The starting design is a 119-residue nanobody that sits along a strand near the C-terminus of its target, an OsmC family protein from a Bacillota bacterium.

Target sequence: MDVNLKLNGAWFDAANAKGAKIKLGTGQEDGVSPMEAVLMAAGGCSGIDIVSILEKMRQPLEGLEIIVSGQRRENYPKYFQDIFIKYVLTGRLDADKVQRAIDLSLEKYCSVTNGLEPKAKITYEFVINNEGGFS

Starting design: QVQLQESGGGLVQAGGSLRLSCAASGTFFSIFSMGWYRQAPGKQREWVAGISPRGSTNYADFVKGRFTISRDNAKNTVFLQMNSLKPEDTAVYYCNRWGKYYGSRPVPWGKGTQVTVSS

Modelled complex:
Amino acid sequence: MDVNLKLNGAWFDAANAKGAKIKLGTGQEDGVSPMEAVLMAAGGCSGIDIVSILEKMRQPLEGLEIIVSGQRRENYPKYFQDIFIKYVLTGRLDADKVQRAIDLSLEKYCSVTNGLEPKAKITYEFVINNEGGFS
Amino acid sequence: QVQLQESGGGLVQAGGSLRLSCAASGTFFSIFSMGWYRQAPGKQREWVAGISPRGSTNYADFVKGRFTISRDNAKNTVFLQMNSLKPEDTAVYYCNRWGKYYGSRPVPWGKGTQVTVSS
């Protein structure tokens, strides 16, 4: 697996082999910082697992939004010491099955979060939103 | 940390109307379902109405048809329009998330806003 980063003004244009692109900036510049990209990867990797696992558990997931927060070390290197992931789910879901799906992703399948541990302590919470109207 | 502040309560005669507001602090308000709840003296807190991020709504049987829940995501605010108020609607009204929560960081209840309906 290879990715390409090309300097373009104040940012890197980053691309995969298929040509899908993101912009990586530094510091307080426009775009996505590398540390923000790490948080996005942690949420996205575990989120993809959770969608797949819930489908196999026959849980009718209708929506998933994820908020990821990170606290960095005070001294260099300022890697994440704590990462907190909040999963906000919509659907007629069994909370025990949702928790099992998240735990299974974070313990076994999510390479991004497992690669960040043990230096980053990863914790989570989840909310199953209620919806109006029931079938 | 999300904080919730209810307002708009008061004393009103039966048949009257009130509009409650709930201001939420914090980011990402728009991704959560929100609800109104009430607690009369000596009673357990009970759900009144809920609204999803997509705007779908539901109501407890006792208030359906008289109350309308709405939201303004730009202002991080949820509203409850209460019409045709009855003395049995007298309670402290609270807002909070409307859903199942699992974790160690629940949203604390606000102080609520008192609604008193006289006969």

The binder's CDR3 loop forms backbone hydrogen bonds with target F126, I128 and N130. CDR1 covers a hydrophobic patch of target I67, V88 and V127, while CDR2 meets the target loop at E131 and G132. Numbering is sequential along each chain, not by an antibody scheme. All structures and binding outcomes here are a model's predictions, not assay measurements. Each design is built on and compared with the best so far, called the baseline.

## Design 1: position 100

The first change is K to D at position 100, where the binder's backbone pairs with that of target I128. The result is expected to be a weaker binder. The model cannot place it reliably, and a backbone bond alone does not explain why the side chain matters.

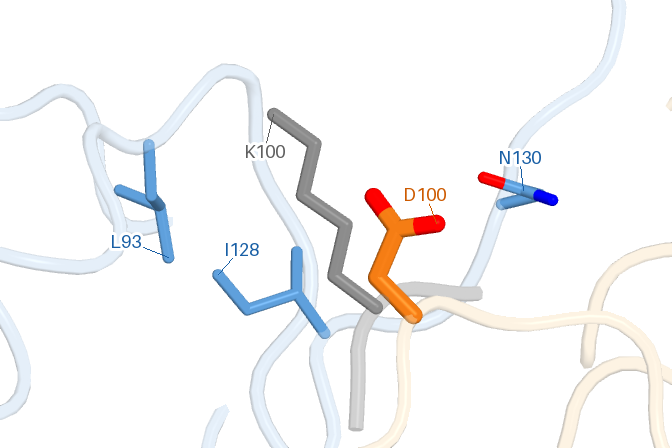
K to D at position 100 near target I128 and N130, with the old side chain gray, the new one orange and target residues blue. These views use one predicted model apiece and draw its polar contacts as dashes; only those that persist from model to model count as bonds in the text.

## Design 2: position 99

G to D at position 99 replaces a glycine that grazes target I128, N129 and N130. This is predicted to destabilize the complex greatly. No dependable pose emerges. Glycine has no side chain, so there may be little room for one here.

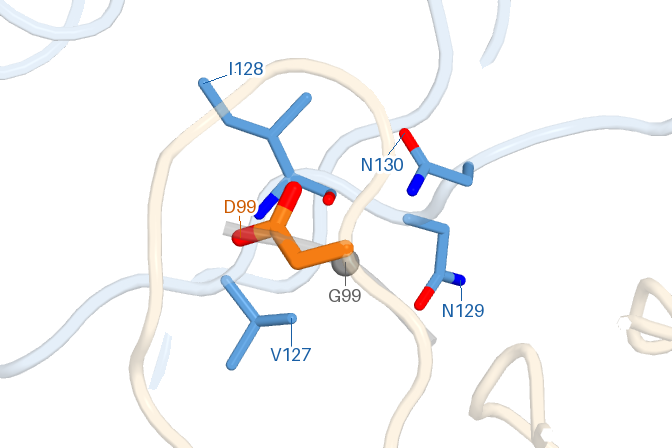
G to D at position 99, overlaid on the baseline pose beside target V127 to N130.

## Design 3: positions 31 and 56

I to V at position 31 comes with S to F at position 56. The isoleucine rests on target E65, I67 and V88, and the serine hydrogen-bonds to target E131 and G132. By the model, this design is far less likely to bind. Its placement is uncertain, but valine offers less hydrophobic surface and phenylalanine lacks serine's hydroxyl, so either could contribute.

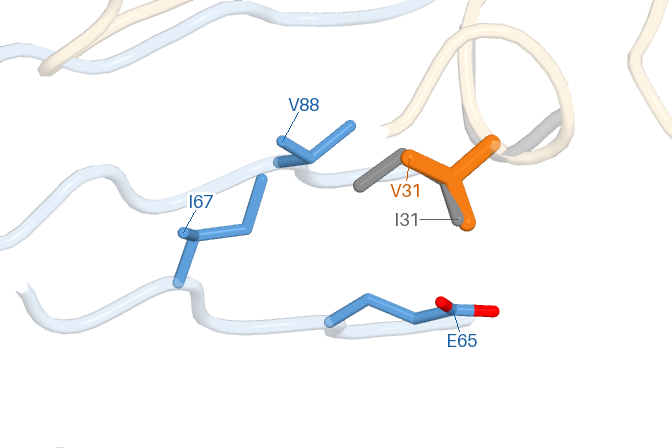
I to V at position 31, overlaid on the baseline pose with target E65, I67 and V88.

## Design 4: positions 56 and 99

S to A at position 56 alters the serine bonded to target E131 and G132, and G to S at position 99 adds a side chain near target N129. A much weaker binder is expected. With no reliable pose, a missing hydroxyl at 56 and crowding at 99 both remain plausible causes.

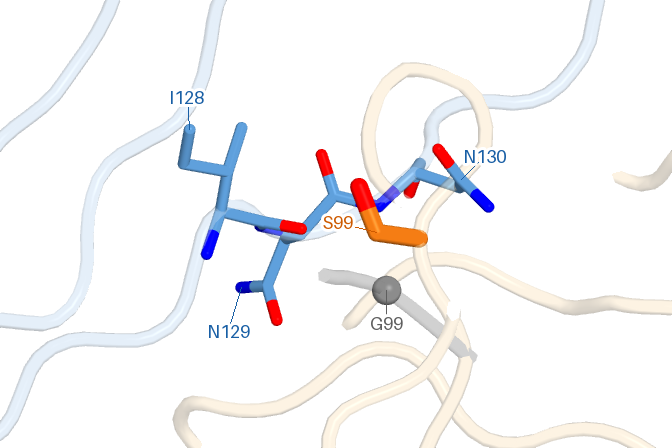
G to S at position 99, overlaid on the baseline pose with target I128, N129 and N130.

## Design 5: positions 53 and 54

This design combines P to A at position 53 with R to I at position 54. The proline brushes target N129 and E131, the arginine target E62 and E131. The pair is predicted to destabilize the complex, and leaves the pose unsettled. Such light contacts explain little, though loop stiffness or charge attraction may be lost.

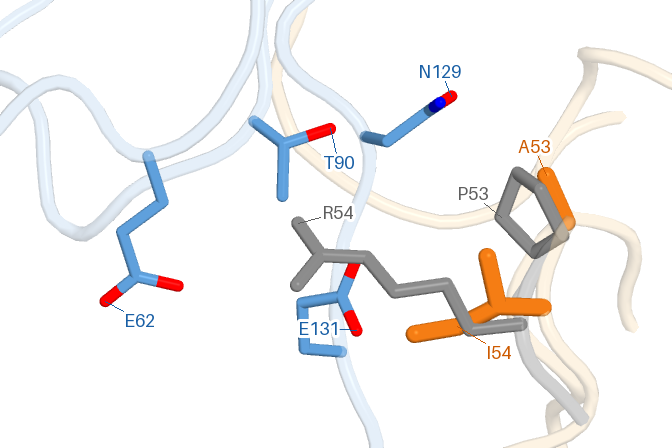
P to A at position 53 and R to I at position 54, overlaid on the baseline pose near target E62, N129 and E131.

## Design 6: positions 98 and 100

W to I at position 98 joins K to D at position 100. The tryptophan lies against target N130 to G132, and the lysine's backbone bonds to target I128. The model makes binding far less likely and gives no trustworthy pose. The drop exceeds that of design 1, suggesting that the broad tryptophan ring matters.

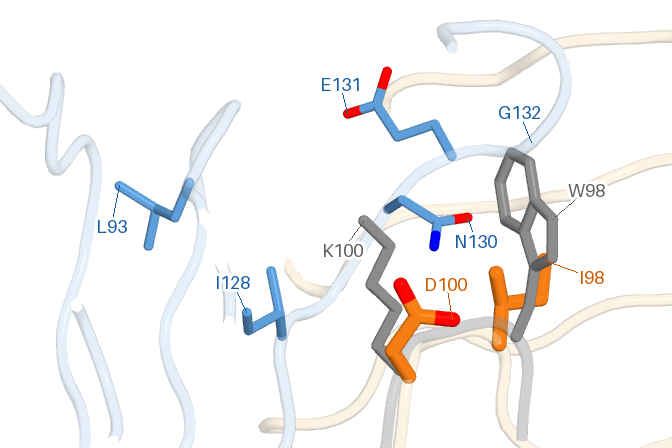
W to I at position 98 and K to D at position 100, with target I128 and N130 to G132.

## Design 7: positions 100 and 101

Here K to G at position 100, opposite target I128, accompanies Y to N at position 101. The tyrosine hydrogen-bonds to target E125 and leans on target V127. The complex is predicted to be strongly destabilized. New contacts are unclear, but glycine may loosen the paired backbone, and asparagine may fall short of tyrosine's partners.

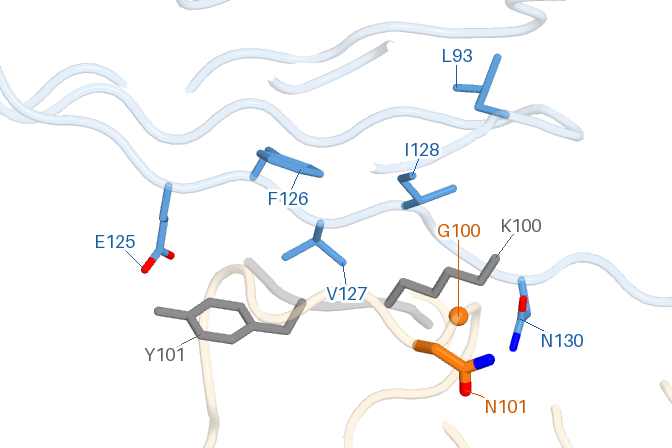
K to G at position 100 and Y to N at position 101, overlaid on the baseline pose along target E125 to I128.

## Design 8: position 28

F to Y at position 28 adds a hydroxyl to a ring resting on target I67. This design is expected to be a stronger binder and becomes the baseline. Binder Y28 keeps that contact, while binder Y101 loses its packing against target V127. The contacts do not explain the gain.

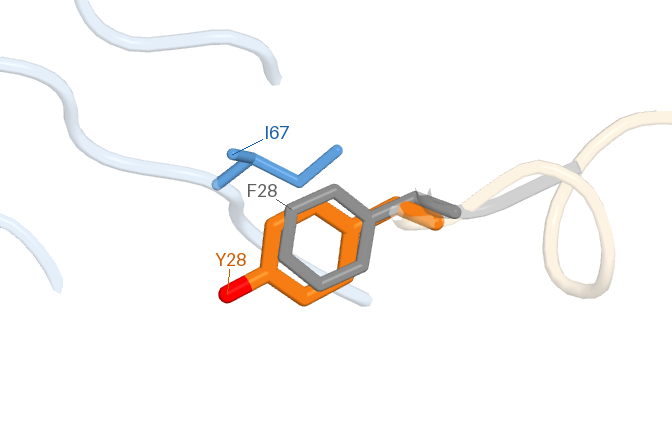
F to Y at position 28, beside target I67.

## Design 9: positions 101 and 102

Y to H at position 101 is paired with Y to G at position 102. The first tyrosine bonds to target E125, while the second contacts target Q99, Y124 and F126. Binding becomes much less likely, by the model. No firm pose is found. Removing the side chain at 102 probably costs packing, though the histidine may share the blame.

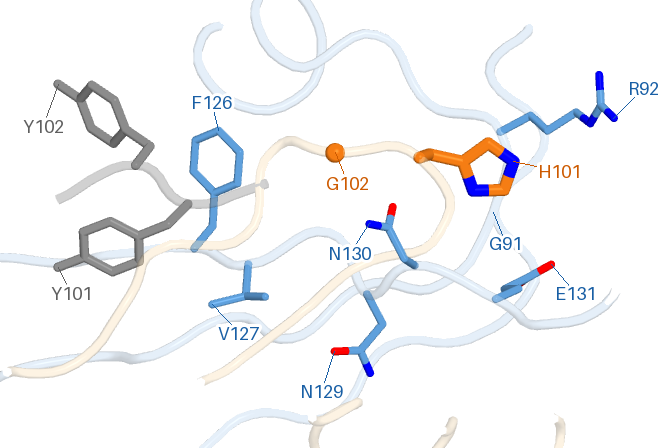
Y to H at position 101 and Y to G at position 102, overlaid on the baseline pose with target residues including F126 and V127.

## Design 10: position 32

F to Y at position 32 adds a hydroxyl to the ring covering target I67, V88 and V127. A far weaker binder is expected, with no dependable placement. A polar group is probably costly to bury among these hydrophobic side chains.

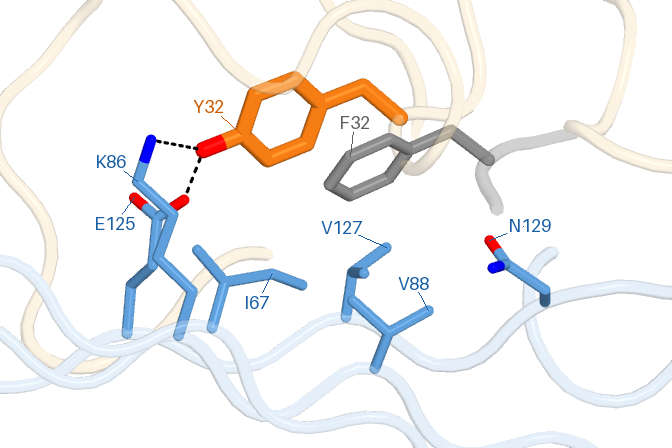
F to Y at position 32, with target I67, V88 and V127.

## Design 11: positions 33 and 52

The changes are S to Y at position 33 and S to R at position 52. Binder S33 hydrogen-bonds to target N129 and N130, and binder S52 only skims the latter. Together they are predicted to destabilize the complex severely. The pose is uncertain, but either large side chain could crowd a space that suits serine.

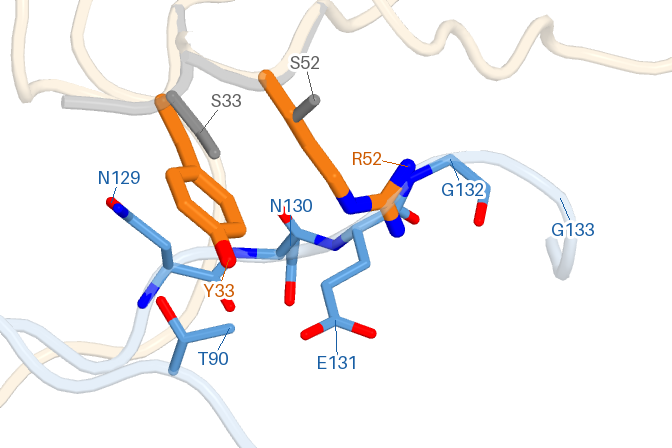
S to Y at position 33 and S to R at position 52, overlaid on the baseline pose near target N129 to G133.

## Design 12: positions 100 and 102

K to D at position 100, opposite target I128, now comes with Y to R at position 102, whose ring contacts target Q99, Y124 and F126. By the model this design is more likely to bind, and both changes enter the baseline.

Binder D100 keeps its backbone bond. Binder R102 retains the hydrogen bonds to target Q99 and F126, trades packing on target Y124 for A95, and forms a salt bridge with target D96. Since the aspartate alone was unfavorable on an earlier baseline, the arginine's charge pairing is the likelier source of the gain.

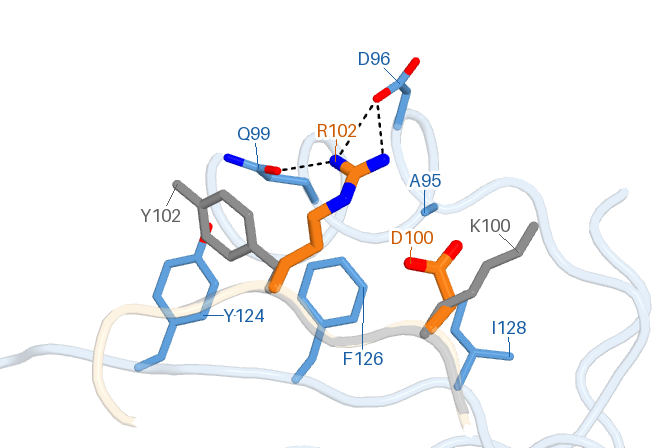
K to D at position 100 and Y to R at position 102, with target A95, D96, Q99, F126 and I128.

## Design 13: positions 100 and 104

D to E at position 100 lengthens a residue whose backbone bonds to target I128, and S to P at position 104 replaces one with no steady target contact. The pair is predicted to stabilize the complex and is carried forward.

Binder E100 now reaches target A95, binder R102 packs against target D96, and binder S52 and S56 pick up hydrogen bonds to target E131. Binder P104 only grazes target Y124 and E125. Glutamate's reach, proline's stiffening of the loop, or both could be responsible.

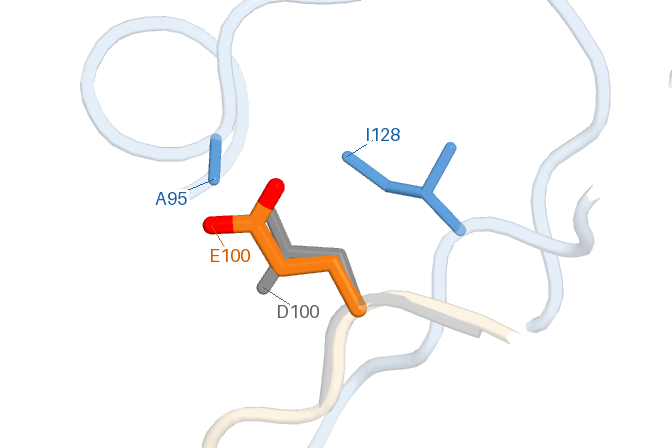
D to E at position 100, with target A95 and I128.

## Design 14: positions 32 and 103

F to L at position 32 comes with G to R at position 103. The phenylalanine covers target I67, V88 and V127, and the glycine brushes target Y124 and E125. This is expected to be a much weaker binder. The model finds no convincing pose. Leucine may cover the patch poorly, or arginine may distort CDR3.

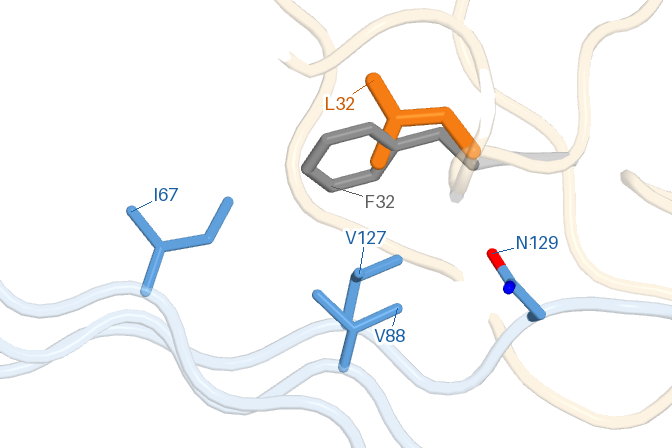
F to L at position 32, overlaid on the baseline pose with target I67, V88 and V127.

## Design 15: positions 28 and 99

Y to I at position 28 replaces the ring on target I67, and G to D at position 99 adds a charge beside target V127 to N130. The model finds binding far less likely and the placement unclear. The aspartate could suffice, as in design 2, so the isoleucine's effect is unknown.

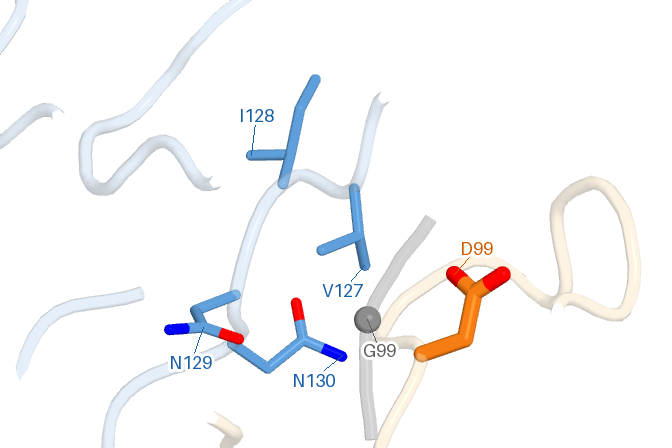
G to D at position 99, overlaid on the baseline pose along target V127 to N130.

## Design 16: position 99

G to Q at position 99 puts a neutral side chain where glycine skims target V127 to N130. It is predicted to destabilize the complex. The glutamine packs against target V127, and binder R54 gains a salt bridge to target E131, but binder S52 and S56 lose their hydrogen bonds to that glutamate. Making room for a side chain seems to shift the interface, at a cost the new contacts do not repay.

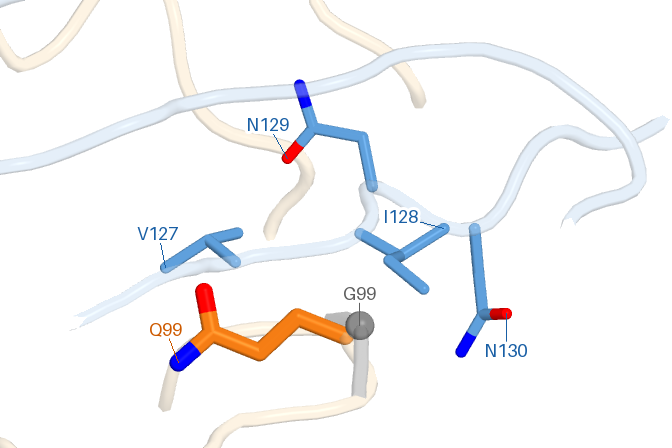
G to Q at position 99, with target V127 to N130.

## Design 17: positions 33 and 105

S to H at position 33 alters the serine bonded to target N129 and N130, and R to T at position 105 replaces an arginine lying on target F84. A far weaker binder is expected. Binder H33 keeps those bonds and presses on target E131, which loses its hydrogen bonds to binder S52 and S56. Binder T105 bonds to target E125 but leaves F84. Crowding at 33 or lost packing at 105 may be the cause.

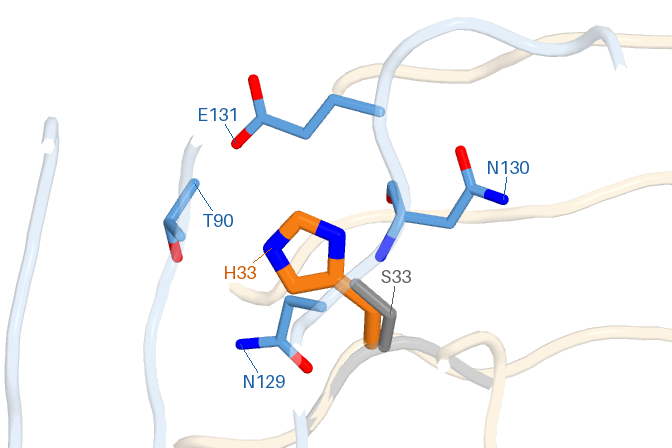
S to H at position 33, with target N129, N130 and E131.

## What this target wants

Design 13 is the best overall and is expected to be a much stronger binder than the start. It carries F to Y at position 28, K to E at position 100, Y to R at position 102 and S to P at position 104.

Final design: QVQLQESGGGLVQAGGSLRLSCAASGTYFSIFSMGWYRQAPGKQREWVAGISPRGSTNYADFVKGRFTISRDNAKNTVFLQMNSLKPEDTAVYYCNRWGEYRGPRPVPWGKGTQVTVSS

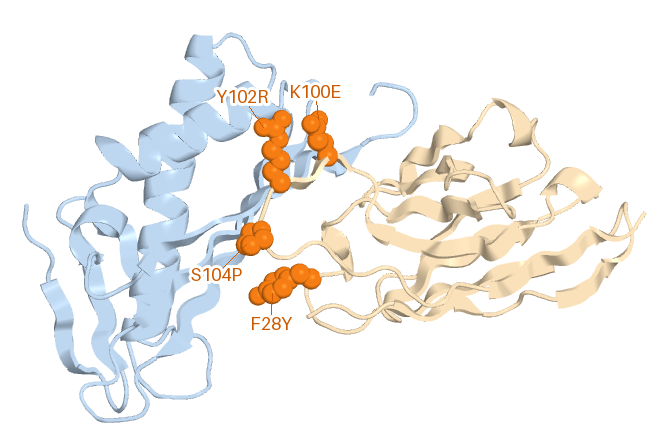
The final complex, with the target pale blue, the binder pale orange and side chains that differ from the start as orange spheres.

The predictions favor a binder whose backbone at positions 98, 100 and 102 pairs with target N130, I128 and F126. Along this stretch they favor a broad W98, a bare G99, Y101 against target E125, and a positive R102 reaching target D96. Binder E100 and P104 are supported only as a pair.

Over the target's hydrophobic patch, the preferred binder has an aromatic Y28 and nonpolar I31 and F32. Near target N129 to G132, it keeps small hydrogen-bonding serines at 33, 52 and 56. The predictions argue most directly against a side chain at binder position 99 or a hydroxyl on the ring at 32. Paired changes also caution against enlarging those serines or shrinking the side chains at 98, 101 and 102.